The target is TssD, a type VI secretion system tube protein from an unclassified Pseudomonas.

Target sequence: MSTSAYLLIKGSKSGFISSGVASEESIGHDYRTELVDQILIQNFCHQIIVPRDVQTGLPSGRPAVHKPLMIRKLVDKSSPLIMGALNSSEKLLEFELVWYRPSPETGADEPYYAIALEEATVVDVQTTNDPRSDNFSHVEDVYFAYQRITWTHLGANTQVSYDLRTAKLS

Starting binder sequence: SPYAEYARRVMREALEQARQIDDPYEARKVLRIARLQLQPYFARVVRDPEERARLYRLALRLEREAAQEFLTPYEKRLIAEAAQ

A model of the two together, with the target as the first chain:
Amino acid sequence: MSTSAYLLIKGSKSGFISSGVASEESIGHDYRTELVDQILIQNFCHQIIVPRDVQTGLPSGRPAVHKPLMIRKLVDKSSPLIMGALNSSEKLLEFELVWYRPSPETGADEPYYAIALEEATVVDVQTTNDPRSDNFSHVEDVYFAYQRITWTHLGANTQVSYDLRTAKLS
Amino acid sequence: SPYAEYARRVMREALEQARQIDDPYEARKVLRIARLQLQPYFARVVRDPEERARLYRLALRLEREAAQEFLTPYEKRLIAEAAQ
């Protein structure tokens, strides 16, 4: 049993960029039927740093610095649409990344953690063939900038939003 | 189906709560959480994977329909510009 993550994205011009991406036609292997319109994530990286005072090493009082959120995905039918969004600076209307794990009660996969972004844009895409994979997997690292982020733990029912314009939590 | 009716009730209740919130992002957060919480429930009680998929899609559609009340002026302009 393993943790998996899926991304749903909708562009303001392109529509549902993630539609139908998890199918044999798109990626050529197994997918969950209930998540066929969401992108399976191969890797995730997100860094948020609070600036520190040079003399004391303690927080300086400046707002946190949010690096773009990065996901790694297989090249699939969303890939040309993502390149279009990058080259046109298309705003995303929906961005939702959800992690799944086996239920402690039933063993069936269920969502447990989610990240939602508001006013997100694609700001960087790095495409490669991974020479270390069994199949030299054709992958891309996609980076998203945003104006608001929400973290949710569904099992614990905890959530926080942060607005980059106001530097306020909610 | 009784599951579809349950999803509609859950999302209607979430919409009523969202309407009492001034901030459109906070209002939409209520809708999103309600929709996401339906997934573990259906995973537990609905055995047919195709039925679960239909219910997940229904819940997402209901959220999107409800969220139309809570678009920011900026998002409304983006949608309008894309339609031209």

All structures and binding effects here are computed predictions, and experiments might show otherwise.

The first mutant is L36W+Q39N, in helix 2 of the binder. L36 rests against target E96, V98 and L154, while Q39 hydrogen-bonds to target Y100 and touches P111. Predicted binding drops. W36 hydrogen-bonds to target E96 and spreads over A114, A116 and T152 but leaves V98, and the shorter N39 loses Y100. Either the bulky ring or the lost hydrogen bond could be responsible.

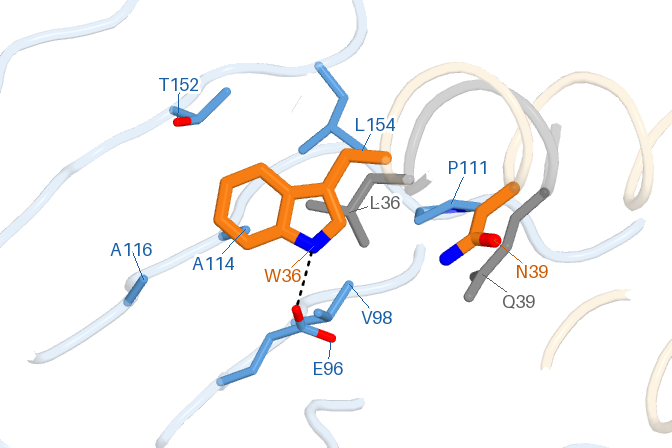
L36W+Q39N near target E96, V98, P111 and L154, with old side chains in gray, new ones in orange and target residues in blue. The close-ups each come from a single predicted structure, whose polar contacts are dashed; a bond that most other predictions lack is treated as absent in the text.

R28E+L78F alters binder helices 2 and 4, where R28 forms a salt bridge with target E118 and L78 lies against target S12 and K91. The pair greatly weakens modeled binding. E28 puts a negative charge beside E118, and F78 reaches target L93 as binder I79 loses it. Turning attraction into repulsion is the likelier cause, though the mutations are not separated.

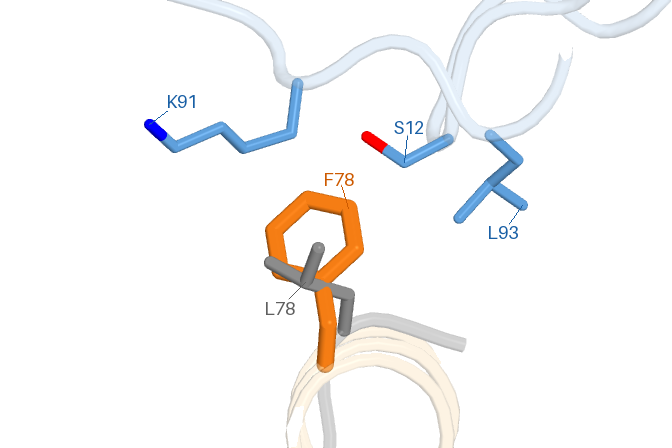
L78F with target S12, K91 and L93.

Q37T+Q39R replaces glutamines in helix 2 that hydrogen-bond to the target, Q37 to the backbone of L154 and Q39 to Y100. The modeled complex suggests looser binding than the incumbent, still the starting design. R39 keeps the bond to Y100 and adds target L35, whereas T37 has no lasting contact. Threonine is short and a poor helix former, which may contribute.

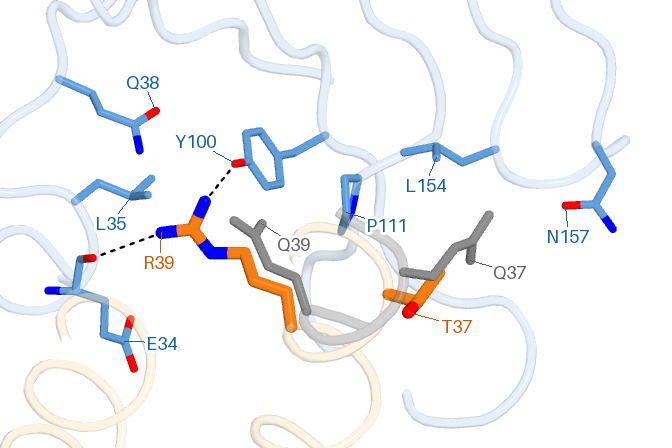
Q37T+Q39R with target L35, Y100, P111 and L154.

R52N shortens a helix 3 side chain that only grazes target E34. Predicted binding stays about where it was, and the mutation is not kept. N52 makes no persistent contact, so the arginine probably contributes little here.

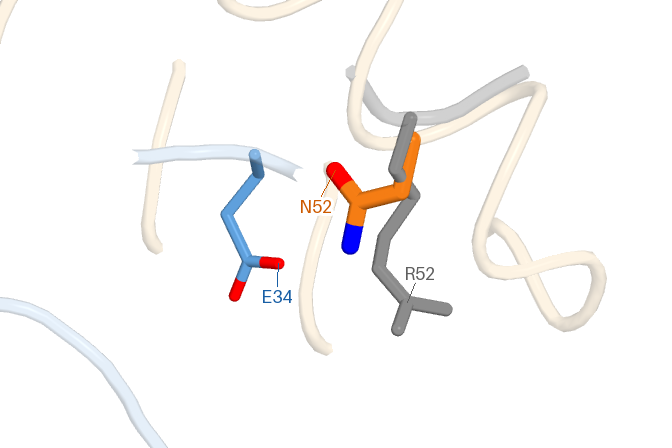
R52N with target E34.

In R32Y+Q37E, both in helix 2, the outgoing R32 lies across target E96 and A116 and pairs with E118, while Q37 bonds to the backbone of target L154. Binding falls in the model. Y32 hydrogen-bonds to E96 but cannot replace the salt bridge, and E37 merely brushes target N157. Removing a positive charge and adding a negative one plausibly suits this acidic surface poorly.

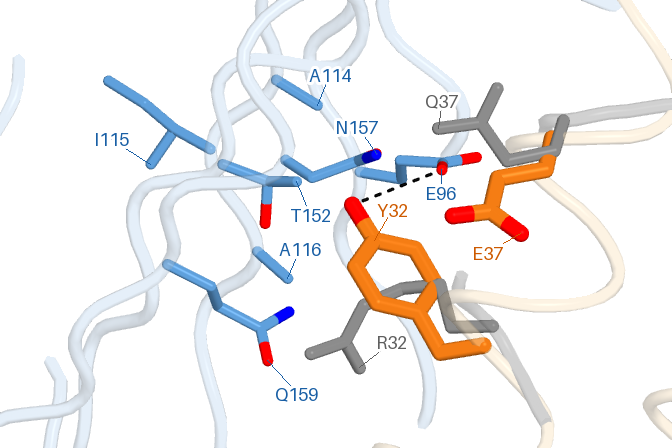
R32Y+Q37E with target E96, A116 and N157.

R35Y changes the helix 2 arginine that forms a salt bridge with target E96. This mutation weakens predicted binding. Y35 hydrogen-bonds to target Q38 instead, and binder R57 picks up a salt bridge with target D37. Neither appears to make up for the lost charge pair with E96.

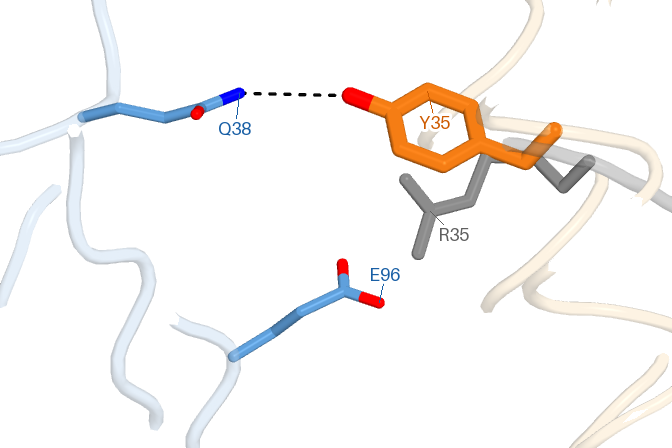
R35Y with target Q38 and E96.

Q37L replaces the helix 2 glutamine that hydrogen-bonds to the backbone of target L154. The model suggests tighter binding, and this mutant becomes the incumbent. L37 has no steady target contact, so its own interactions do not explain the gain. The new contacts arise in helix 3, where binder Y56 meets target L35, binder R57 pairs with target D37, and binder L60 reaches target F16. The binder may be seated slightly differently.

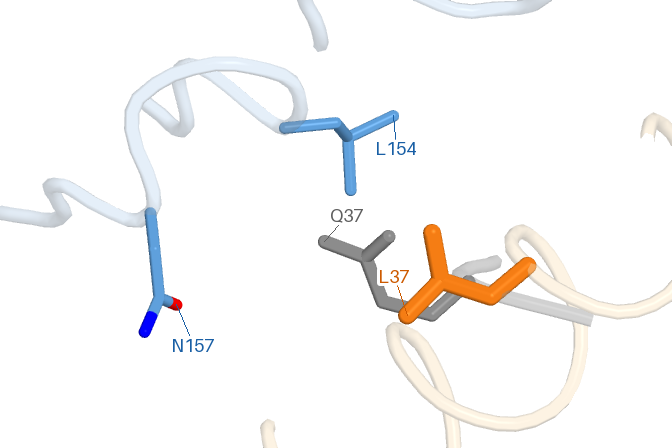
Q37L with target L154 and N157.

R57K+L60V alters helix 3, where R57 touches target V36 and pairs with D37, and L60 sits against target L8 and F16. Computed binding goes down sharply. Neither new residue stays in contact with the target, and binder R52 loses its hold on target E34. Although lysine keeps the charge and valine the nonpolar character, both are shorter than the residues they replace, so reach may matter here.

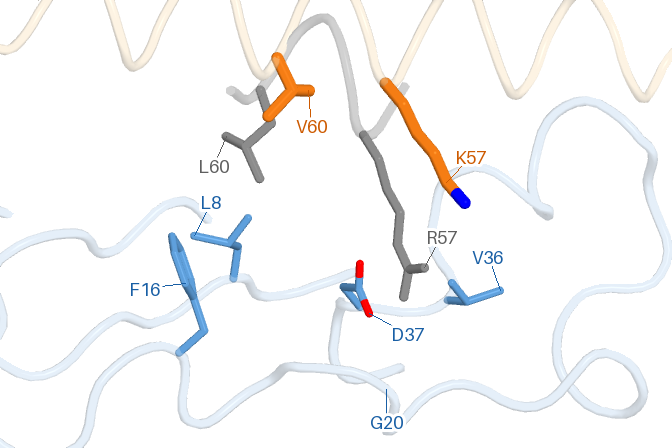
R57K+L60V with target L8, F16, V36 and D37.

R28F changes only the helix 2 arginine paired with target E118. Predicted binding drops steeply. F28 finds no stable partner, and binder L60 and R64 both lose target F16. Since a neutral ring fares badly on its own, the earlier decline with E28 need not reflect repulsion alone. The salt bridge itself seems important.

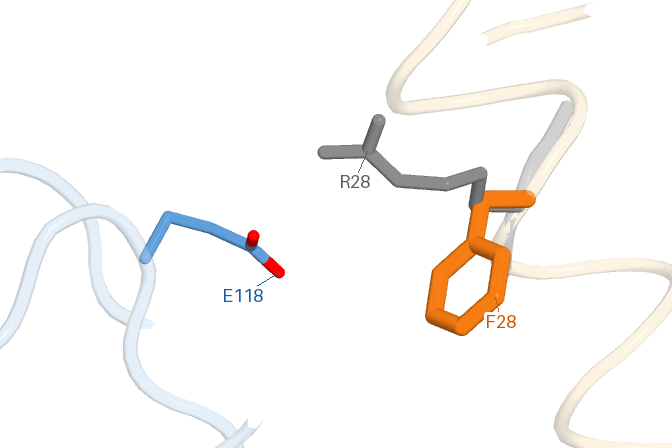
R28F with target E118.

R32H+L36I targets neighboring turns of helix 2. R32 contacts target E96 and A116 and pairs with E118, while L36 touches target E96 and L154. Modeled binding is far weaker, and the mutant cannot be placed on the target with confidence, so its contacts are unknown. A short, mostly neutral histidine is unlikely to preserve the salt bridge, but the branched isoleucine may share the blame.

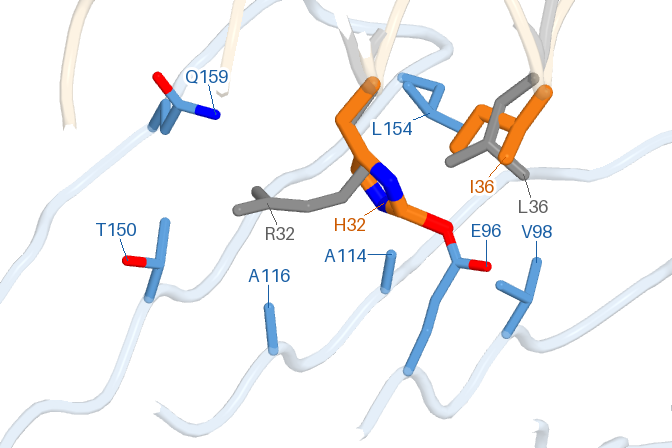
R32H+L36I with target E96, V98, A116 and L154.

L78W enlarges the helix 4 leucine that lies against target S12 and K91. The modeled complex points to looser binding than the incumbent. W78 keeps K91 but trades S12 for target E119, and several helix 3 contacts disappear, including the salt bridge from binder R57 to target D37. A large ring here may shift the whole binder, a reading compatible with the earlier mutant containing F78.

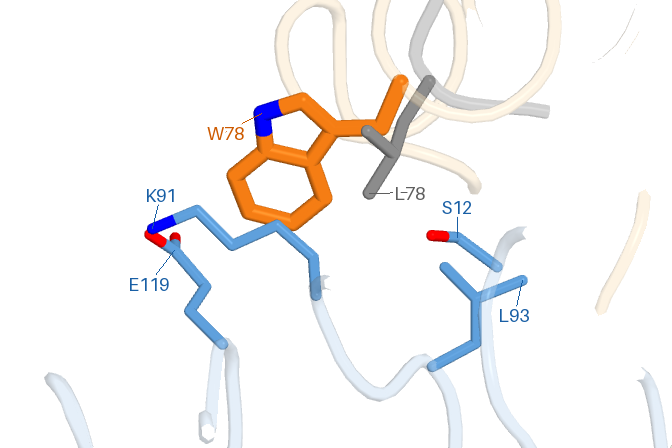
L78W with target S12, K91, L93 and E119.

K29D+I33L returns to helix 2. K29 runs along target T150 and Q159 and hydrogen-bonds to S161, while I33 touches target T152 and L154. Predicted binding goes down. D29 keeps the bond to S161 and pairs with target R148, but binder E26 loses its own links to target R148 and S170. D29 also sits near the like-charged target E118, and L33 makes only glancing contacts. The new salt bridge seems just to displace an existing one.

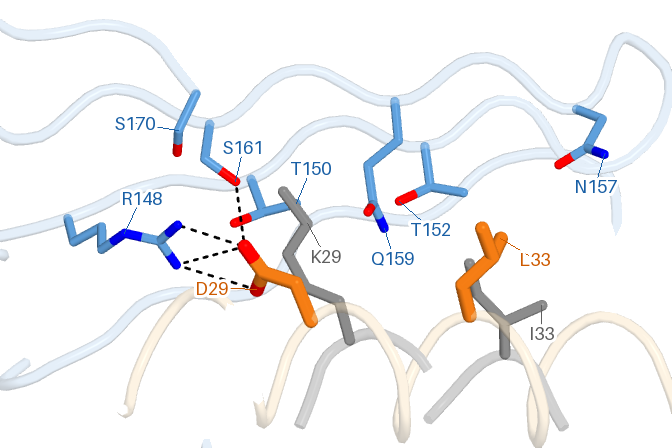
K29D+I33L with target R148, T150, T152 and S161.

Q39W+P40R changes adjacent residues of helix 2, where Q39 hydrogen-bonds to target Y100 and both touch target P111. Binding rises in the model, and the pair joins Q37L in the incumbent. W39 only skims the target, but R40 lies along target E110 and P111 and hydrogen-bonds to the backbone of L154. Binder A43 now touches E110, and binder R44 forms a salt bridge with it. Removing a proline may let the helix settle closer, although neither mutation is tested alone.

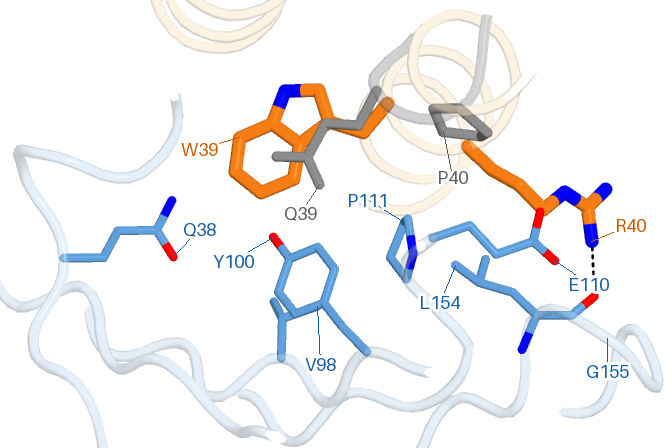
Q39W+P40R with target Y100, E110, P111 and L154.

L36R puts a charge in helix 2 where leucine now rests on target V98 and L154. It weakens predicted binding. R36 gains a salt bridge with target E96 and a hydrogen bond to T152, but leaves V98, and binder L37 and R40 both lose target L154. The polar gains apparently do not repay the disturbed packing. Together with the mutants containing W36 and I36, this suggests that leucine's shape fits the site.

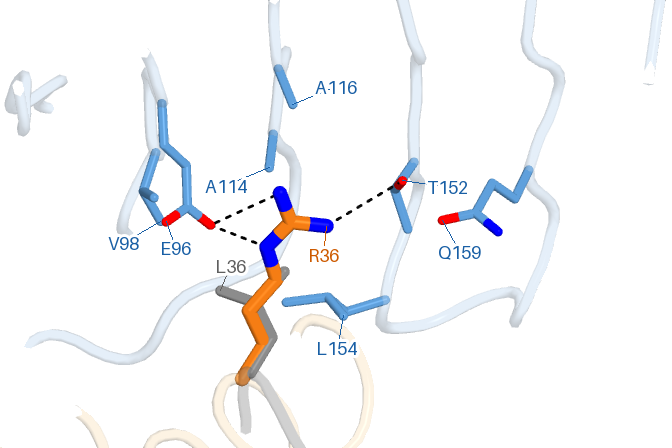
L36R with target E96, V98, T152 and L154.

R52Y+Y74F alters helices 3 and 4, where R52 currently pairs with target E34 and Y74 touches target E119. The model suggests essentially unchanged binding, and the incumbent stays. Y52 still lies against E34, while F74 retains E119 and adds target K91. Neither the charge nor the hydroxyl seems essential, unless their effects offset each other.

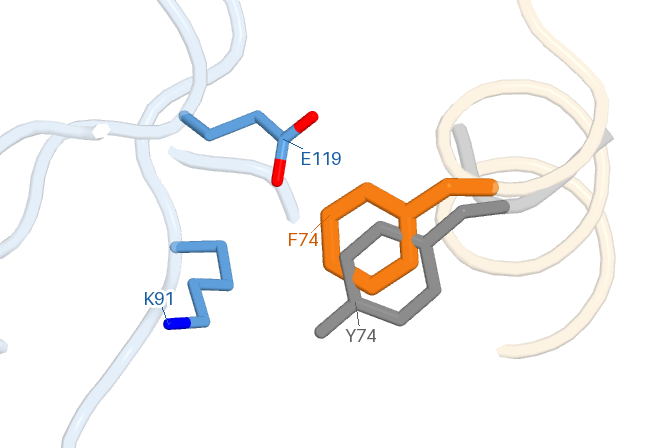
Y74F with target K91 and E119.

R44Q neutralizes the helix 2 arginine that forms a salt bridge with target E110. Predicted binding stays put, and the mutation is not carried forward. Q44 hydrogen-bonds to the same glutamate, so a neutral donor appears sufficient here.

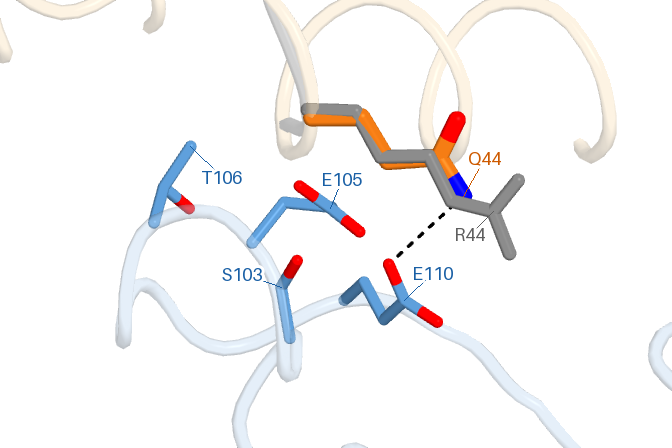
R44Q with target S103, E105, T106 and E110.

I79M replaces the helix 4 isoleucine that rests on target L93. Binding holds steady in the model, and I79 is retained. M79 touches L93 only lightly, and binder A82 loses target K13, suggesting that snug packing at this end counts for little.

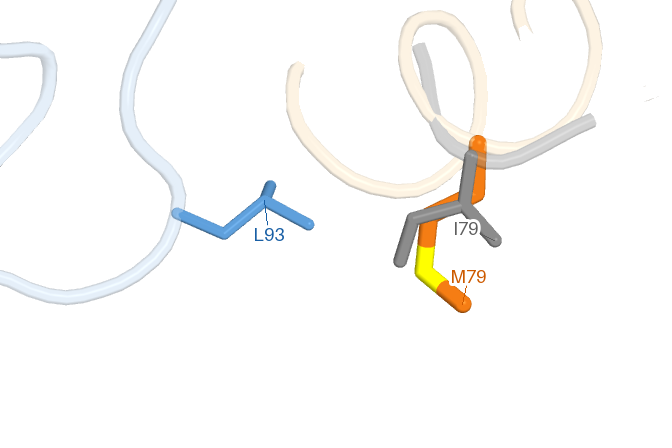
I79M with target L93.

L37I+E75R changes helices 2 and 4. In the incumbent, L37 lies against target L154 and E75 sits near the like-charged target E118. The pair leaves predicted binding much as it is and is not adopted. I37 only grazes L154, while R75 hydrogen-bonds to the backbone of target L93 as binder I79 loses that residue. Any benefit from removing the repulsion may be small or canceled by the lost packing.

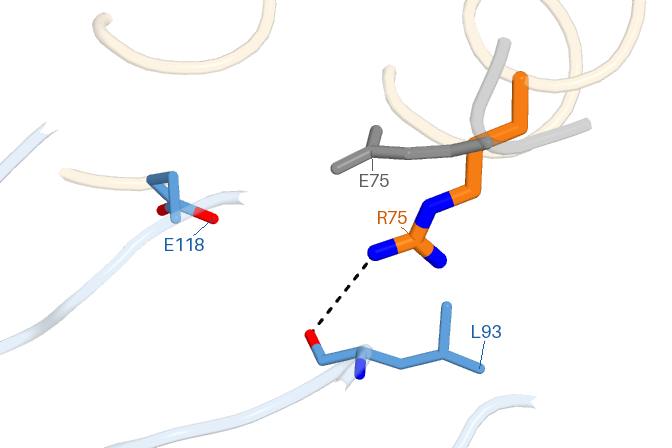
E75R with target L93 and E118.

The best design overall carries Q37L+Q39W+P40R. It is predicted to bind far better than the starting design, with a confidently modeled interface.

Final binder sequence: SPYAEYARRVMREALEQARQIDDPYEARKVLRIARLLLWRYFARVVRDPEERARLYRLALRLEREAAQEFLTPYEKRLIAEAAQ

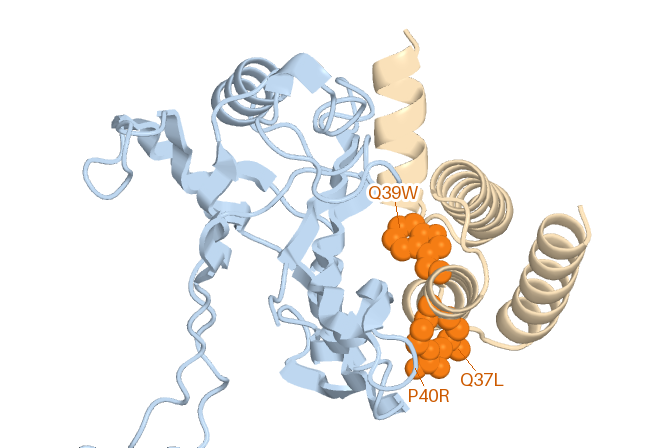
The whole final complex, with the target in pale blue, the binder in pale orange and the side chains that differ from the start as orange spheres.

The predictions favor a binder whose helix 2 presents long, positive side chains to the target's acidic strands: R28 and R32 for target E118, and R35 for target E96. The evidence is direct for R28 and R35, while R32 is only ever changed alongside another residue. Nearby, the favored arrangement keeps binder K29 on target S161 and binder E26 paired with target R148.

Further along that helix, the predictions prefer leucine at binder position 36, against target V98 and L154, and a nonpolar residue at 37. W39 and R40 are favored as a pair, with R40 reaching target E110, P111 and the L154 backbone. In helix 3, R57 and L60 are best kept together at full length, L60 facing target L8. Binder positions 44, 52, 74, 75 and 79 appear tolerant of the substitutions tried.

The changes to avoid, by these predictions, are aromatic or acidic replacements for the arginines facing target E96 and E118, a large ring at binder position 78, and new salt bridges that come at the expense of existing packing or charge pairs.